# Nanobody design against a type I restriction enzyme R protein N-terminal domain

The target is a type I restriction enzyme R protein N-terminal domain-containing protein from a marine sediment metagenome.

Target sequence: MSNMETKEKDYYPIIQRTFVELFESKGLRAYFEITADKKFSNKLKSKISDYRHIIFYFLKDVAPDITGYIEKDGFTDFVIIEIKNEQIKLDHVYQARKYADLFEAKFAFLVYKK

Starting nanobody, numbered sequentially: QVQLVESGGGLVQAGGSLRLSCAVSGRTDGIVTLGWFRQAPGKEREFVATILTVGDLPLYADSVKGRFTISRDTAKNMVFLQMNSLKIEDTALYYCAVIKSPVYIITLDPNNFDYWGQGTQVTVSS

Predicted starting complex, target first:
Amino acid sequence: MSNMETKEKDYYPIIQRTFVELFESKGLRAYFEITADKKFSNKLKSKISDYRHIIFYFLKDVAPDITGYIEKDGFTDFVIIEIKNEQIKLDHVYQARKYADLFEAKFAFLVYKK
Amino acid sequence: QVQLVESGGGLVQAGGSLRLSCAVSGRTDGIVTLGWFRQAPGKEREFVATILTVGDLPLYADSVKGRFTISRDTAKNMVFLQMNSLKIEDTALYYCAVIKSPVYIITLDPNNFDYWGQGTQVTVSS
Repeated sequence: MSNMETKEKDYYPIIQRTFVELFESKGLRAYFEITADKKFSNKLKSKISDYRHIIFYFLKDVAPDITGYIEKDGFTDFVIIEIKNEQIKLDHVYQARKYADLFEAKFAFLVYKK
Repeated sequence: QVQLVESGGGLVQAGGSLRLSCAVSGRTDGIVTLGWFRQAPGKEREFVATILTVGDLPLYADSVKGRFTISRDTAKNMVFLQMNSLKIEDTALYYCAVIKSPVYIITLDPNNFDYWGQGTQVTVSS
């Protein structure tokens, strides 16, 4: 385990909890996982249709920092979250939009650490 | 263009309360984050509170947490800051600000906000 992964592990639980609380306040079940290491859990993969299998091929070198989904009444919608430690740039917005399109995500979030 | 007009500032004794209002008008499509910032004389503009348009999720500066509440009236395009238990150090010019974006943005940095009001003065006396 690298020192950078340890720092990110300590930082990300707050962000994950905040987003869980956000969506649960709206009556939705929510699940989020760290995907910055480009590894997707079987739980997340089980929500992705077979035609989206190609998406993981294109994302093998680039992945959202956090990927998740929300559920209500048997419907699943994807959510992606990007975290940046710099001033906002247009390129950050396009990157987040690109991930949202690839996952057909309902929501895309950019989170600036400061 | 987005237009922001703050109101509700004034002179209040320490321990008192004020409610600030921000009327948001113009091209409001795509507003994802609204916030309150403040600037005391000789200091940098600082984060007070923000609210996301998705879920009305608030965030607060540590210095105001538990005393201030941000809220929205979506039907009237209004953002509010309820300020309770006011302290002398809360004296500042208070600004409303918003971000327009095709993705949701969470930030505390005033430099990331696109549109600003002219501010409303809050003065807390002993």

All structures and binding effects here are computed predictions, not experimental findings.

## Y104L + N112D

In the binder's CDR3, Tyr104 lies against target Phe107 and Phe109 and forms backbone hydrogen bonds with target Ala108 and Leu110. Binder Asn112 touches target Ile88. The predicted effect is a much looser hold, and the starting design remains the current lead. No reliable pose emerges. Losing a ring beside two phenylalanines may be costly, but neither mutation is isolated.

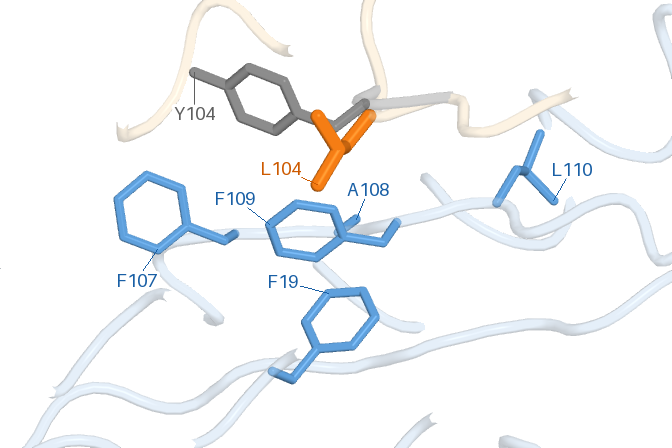
Y104L overlaid on the earlier pose near target Phe107 and Phe109, with the old side chain gray, the new one orange and target residues blue. Each close-up shows one of several predicted models, with close polar atoms joined by dashes; some don't hold up in repeat predictions, and the text doesn't count them.

## D109Y + N112G

In CDR3, Asp109 grazes target Gln87 and Lys114, and Asn112 meets target Ile88. With both replaced, predicted binding is far weaker than for the current lead. The pose is uncertain, so added bulk at 109 and the missing side chain at 112 are both possible causes.

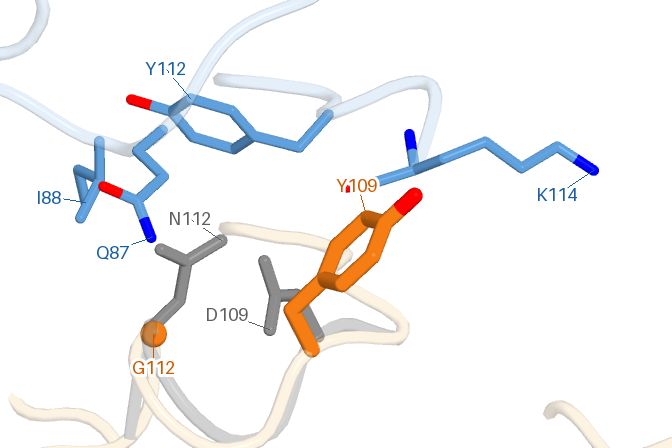
D109Y + N112G overlaid on the earlier pose near target Gln87, Ile88 and Lys114.

## L57F + I105V

Leu57 in CDR2 touches target Leu22, while Ile105 in CDR3 sits against target Ile88, Leu110 and Tyr112. With these mutations, predicted binding rises, and the variant becomes the current lead. Phe57 additionally reaches target Phe23 and Lys26, Val105 keeps the same partners, and binder Leu108 meets target Lys114. Wider coverage of the target helix may help, though either mutation could be responsible.

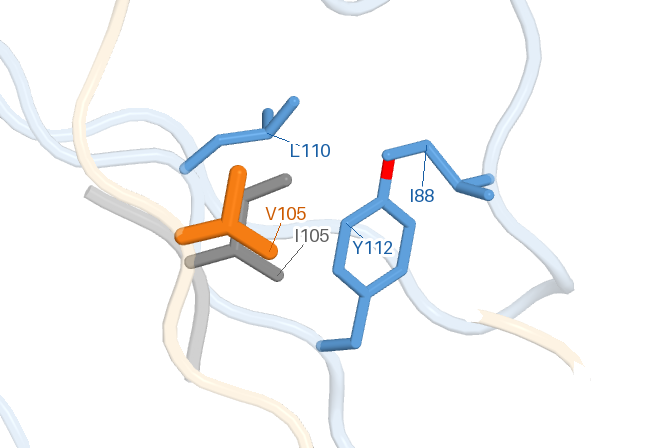
I105V beside target Ile88, Leu110 and Tyr112.

## G55F

Gly55 in CDR2 offers only a backbone hydrogen bond to target Lys26. G55F leaves the modelled hold tighter and is carried forward. The bond survives, and the ring settles against target Phe23, Lys26, Leu28 and Phe107. Covering this largely hydrophobic patch probably outweighs binder Tyr104 losing touch with target Phe107.

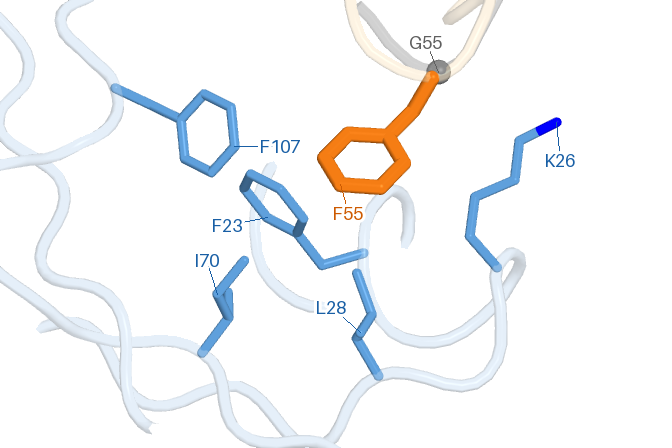
G55F among target Phe23, Lys26, Leu28 and Phe107.

## F55G + F57K

Binder Phe55 covers that patch, and Phe57 lies along target Leu22, Phe23 and Lys26. The variant is predicted to bind much worse than the current lead. Gly55 retains only its backbone bond, and Lys57 touches only Leu22. Removing both rings likely exposes too much nonpolar surface for small contact gains in CDR3 to compensate.

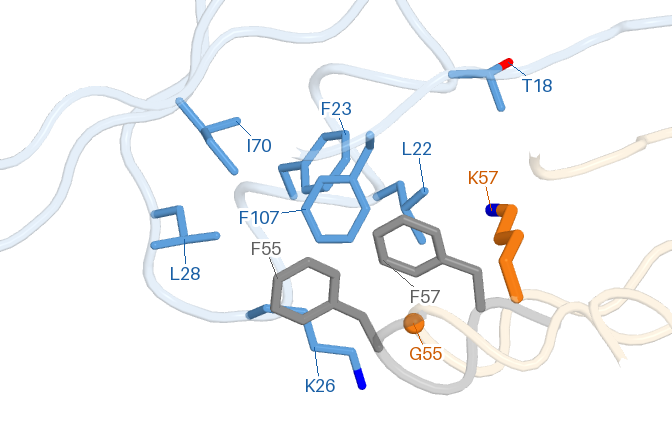
F55G + F57K near target Leu22, Phe23, Lys26 and Phe107.

## D56P + V103I + I106E + D109K

Binder Asp56 and Asp109 brush target Lys26 and Lys114, respectively. Binder Val103 nestles among target Ala96, Arg97, Ala108 and Leu110. Binder Ile106 contacts target Phe19 and Val111, and its backbone pairs with target Leu110 and Tyr112. Swapped into the current lead, these mutations severely impair predicted binding. No dependable pose results. A charge at hydrophobic position 106 is one suspect among four.

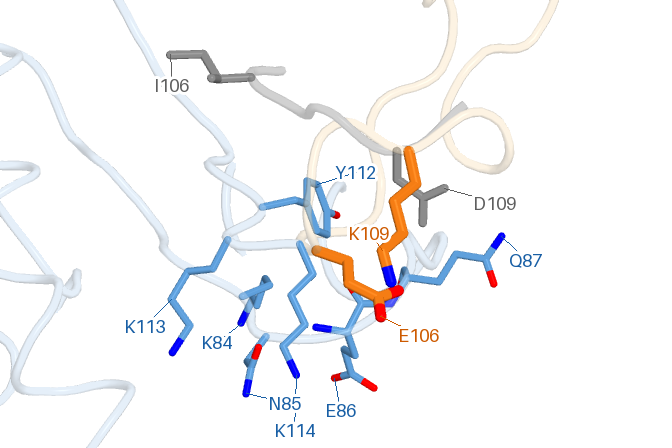
I106E + D109K overlaid on the earlier pose near target Gln87, Tyr112 and Lys114.

## V54T + Y104D

Val54 in CDR2 touches target Phe107 and Phe109, and binder Tyr104 also rests on Phe109. The computed effect is a looser hold, so the current lead stands. Thr54 loses Phe109, while Asp104 keeps that contact and its backbone bonds. Both side chains become more polar, which probably suits this aromatic surface poorly.

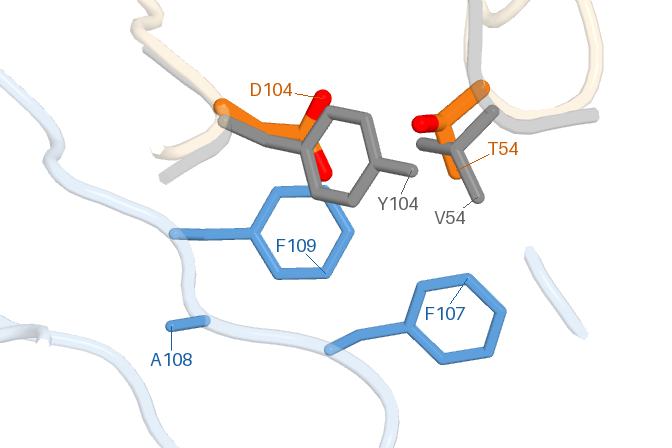
V54T + Y104D beside target Phe107, Ala108 and Phe109.

## F57R

Binder Phe57 spans target Leu22, Phe23 and Lys26. With F57R, predicted binding is about the same as for the current lead, and the mutation is not adopted here. Arg57 keeps only Leu22. Binder Phe55 shifts toward Leu22, giving up target Leu28 and its bond to Lys26, and binder Tyr104 regains target Phe107. These gains and losses may cancel, suggesting that 57 needs no ring when Phe55 is present.

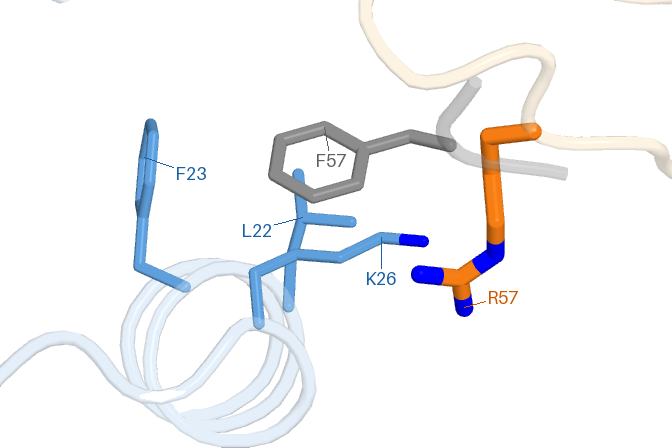
F57R near target Leu22, Phe23 and Lys26.

## V54Y + F55D + Y104M + V105I

Binder Val54, Phe55 and Tyr104 cover the surface around target Phe23, Phe107 and Phe109, while Val105 meets target Ile88, Leu110 and Tyr112. With all four replaced, predicted binding falls sharply below the current lead's. Asp55 forms a salt bridge with target Lys26 but abandons the hydrophobic patch. Tyr54 trades Phe109 for Phe23, Ile105 loses Ile88, and Met104 keeps its partners. The salt bridge seemingly cannot repay the lost packing, though no single mutation can be blamed.

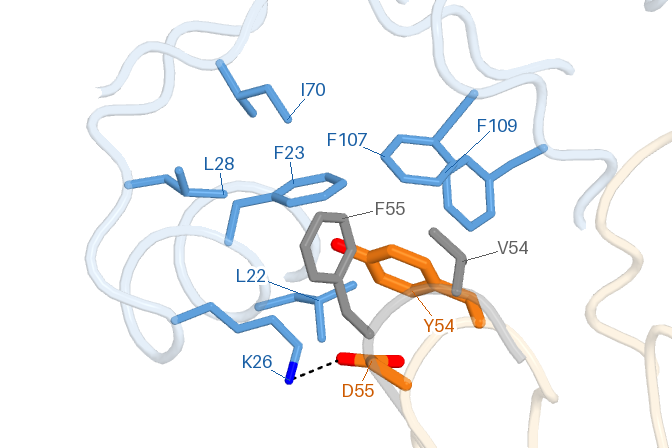
V54Y + F55D near target Phe23, Lys26, Phe107 and Phe109.

## V32T + T33S + F57R + N112D

Val32 and Thr33 in CDR1 make no lasting target contact. Binder Phe57 lies along the target helix, and Asn112 touches target Ile88 and hydrogen-bonds to its backbone. Together the mutations leave the predicted hold tighter, and all four enter the current lead.

Arg57 keeps target Leu22 and hydrogen-bonds to target Ser25. Asp112 preserves the Ile88 contacts, and CDR1 stays off the target. Binder Phe55 leaves target Lys26 and gains Phe19, Leu22 and Phe109. This more hydrophobic seat may explain the improvement, but F57R alone made no difference, so the other mutations probably contribute.

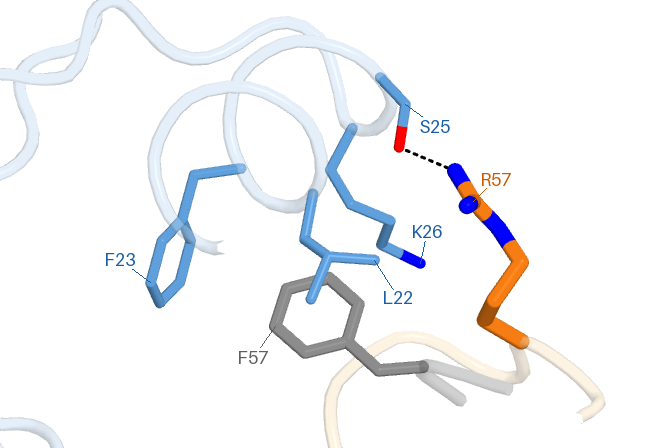
F57R beside target Leu22, Phe23, Ser25 and Lys26.

## F55V

Binder Phe55 now sits among target Phe19, Leu22, Phe23 and Phe109. With valine there, the binder is expected to bind much worse than the current lead. Val55 returns to target Lys26 and loses Phe19 and Phe109. It appears too short to bridge the target's helix and strand.

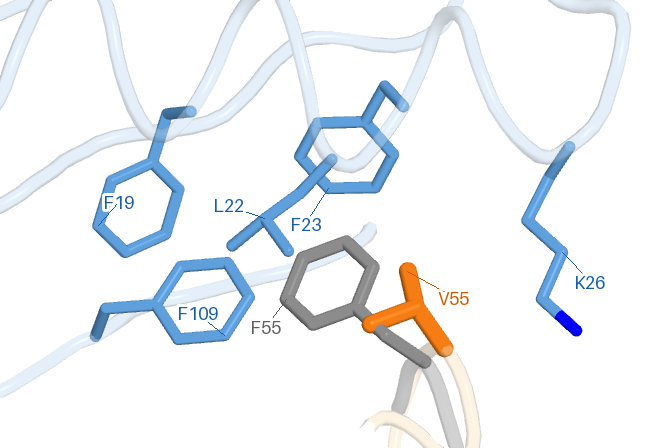
F55V near target Phe19, Leu22, Phe23 and Phe109.

## F55L + I106A

Binder Phe55 occupies that aromatic cluster, and Ile106 touches target Val111 while pairing with the target strand. Introduced into the current lead, these mutations greatly weaken modelled binding. No pose can be trusted. Both remove hydrophobic bulk, a plausible cause that cannot be assigned to either alone.

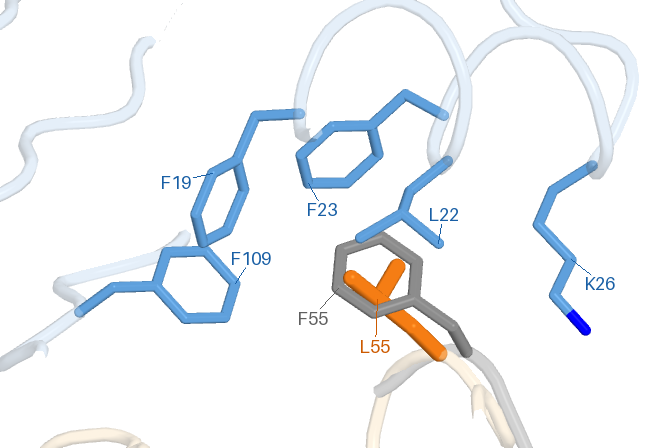
F55L near target Phe19, Leu22, Phe23 and Phe109.

## R57Y

Binder Arg57 contacts target Leu22 and hydrogen-bonds to Ser25. The predicted effect of R57Y is a far looser hold, and the current lead stays. Tyr57 keeps Leu22 but loses the bond, and binder Phe55 slips from target Phe19 and Phe109 toward Lys26. In this design, arginine may help keep Phe55 seated.

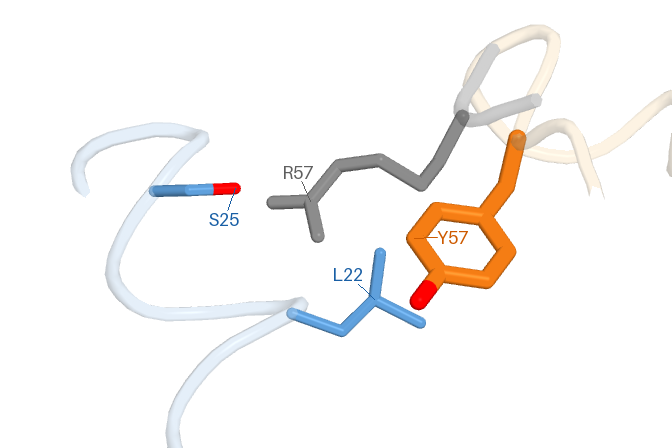
R57Y beside target Leu22 and Ser25.

## Y104D

Binder Tyr104 rests on target Phe107 and Phe109 and pairs with the target backbone. With Y104D alone, predicted binding is far weaker than for the current lead. There is no credible pose, probably because a short, charged side chain fits poorly against phenylalanines. The contacts do not explain why the earlier V54T + Y104D variant suffered less.

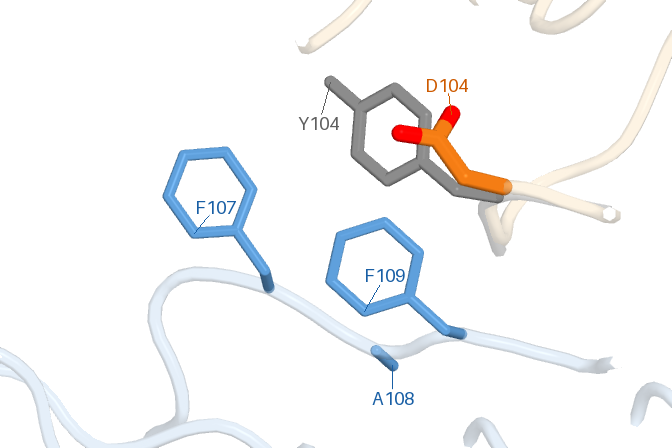
Y104D overlaid on the earlier pose near target Phe107, Ala108 and Phe109.

## R57Q + I106W

Binder Arg57 engages target Leu22 and Ser25, and Ile106 touches target Val111. With this pair, predicted binding drops steeply from the current lead's. Trp106 keeps its backbone bonds and adds target Phe19, but Gln57 lacks the Ser25 bond and binder Phe55 again loses target Phe19 and Phe109. The resemblance to R57Y points to position 57, although tryptophan could also crowd Phe55.

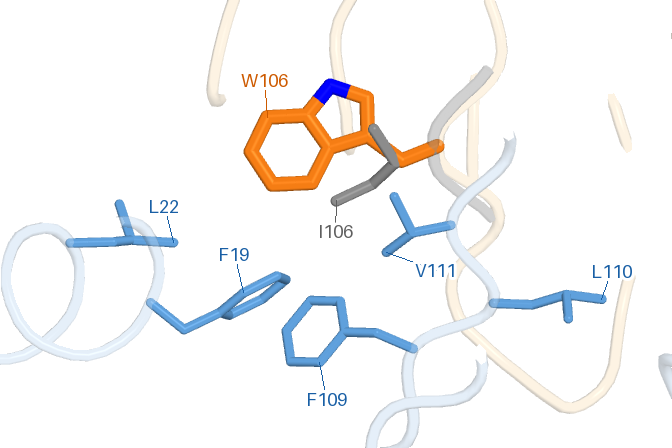
I106W near target Phe19, Phe109 and Val111.

## F55L + Y104K + L108F + N111E

Binder Phe55 and Tyr104 both contact target Phe109. In CDR3, Leu108 has no persistent partner, and Asn111 makes a backbone hydrogen bond to target Gln87. The mutations leave the computed hold much looser than the current lead's. The pose is unresolved. Losing both rings is a likely cause, though the other changes may contribute.

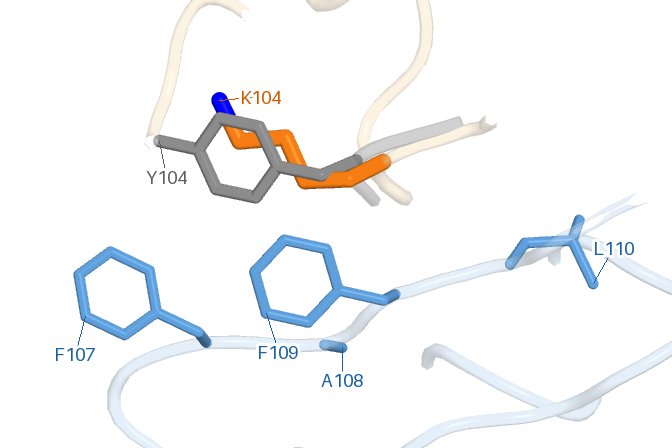
Y104K overlaid on the earlier pose near target Phe107 and Phe109.

## D29S

Asp29 in CDR1 has no stable target contact. Swapped into the current lead, D29S does not appreciably alter predicted binding and is not kept. Ser29 also stays clear of the target, which probably explains the indifference.

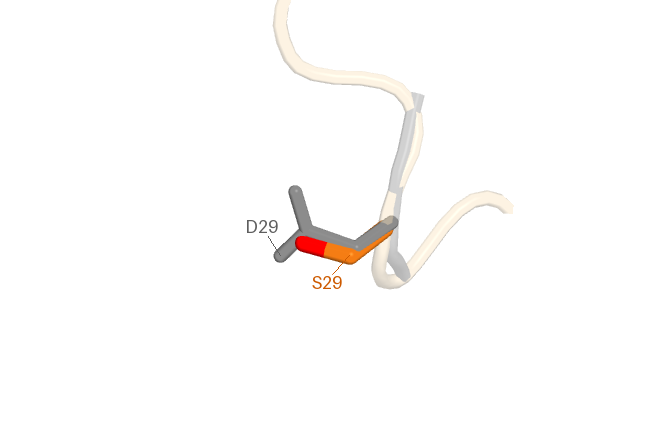
D29S, with no target residue close enough to be drawn.

## What the predictions favor

The best design carries V32T + T33S + G55F + L57R + I105V + N112D. It has a confidently modelled interface and is predicted to bind far better than the starting nanobody.

Final sequence: QVQLVESGGGLVQAGGSLRLSCAVSGRTDGITSLGWFRQAPGKEREFVATILTVFDRPLYADSVKGRFTISRDTAKNMVFLQMNSLKIEDTALYYCAVIKSPVYVITLDPNDFDYWGQGTQVTVSS

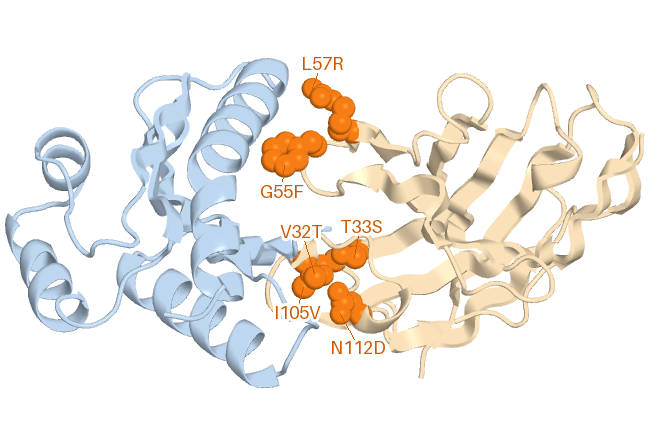
The final complex, with the target pale blue, the binder pale orange and side chains that differ from the start as orange spheres.

The predictions favor a CDR3 that runs along the target strand, with backbone hydrogen bonds from binder Tyr104 and Ile106 to target Ala108, Leu110 and Tyr112. Its side chains there are largely nonpolar: Val103, Val105, Ile106 and an aromatic Tyr104 against target Phe107 and Phe109. At the flanks, binder Pro102 meets target Val93 and Arg97, and Asp112 meets target Ile88.

In CDR2, they favor a hydrophobic Val54 and a phenylalanine at 55 that bridges target Phe19, Leu22, Phe23 and Phe109. Arginine suits 57 when it reaches target Ser25. CDR1 makes no steady contact.

The changes to avoid are shrinking 55, putting a charge at 104, and replacing Arg57 with tyrosine in the final design. Charge at 55, and charged, tiny or bulky residues at 106, also accompany weaker predicted binding, though only in combination with other mutations.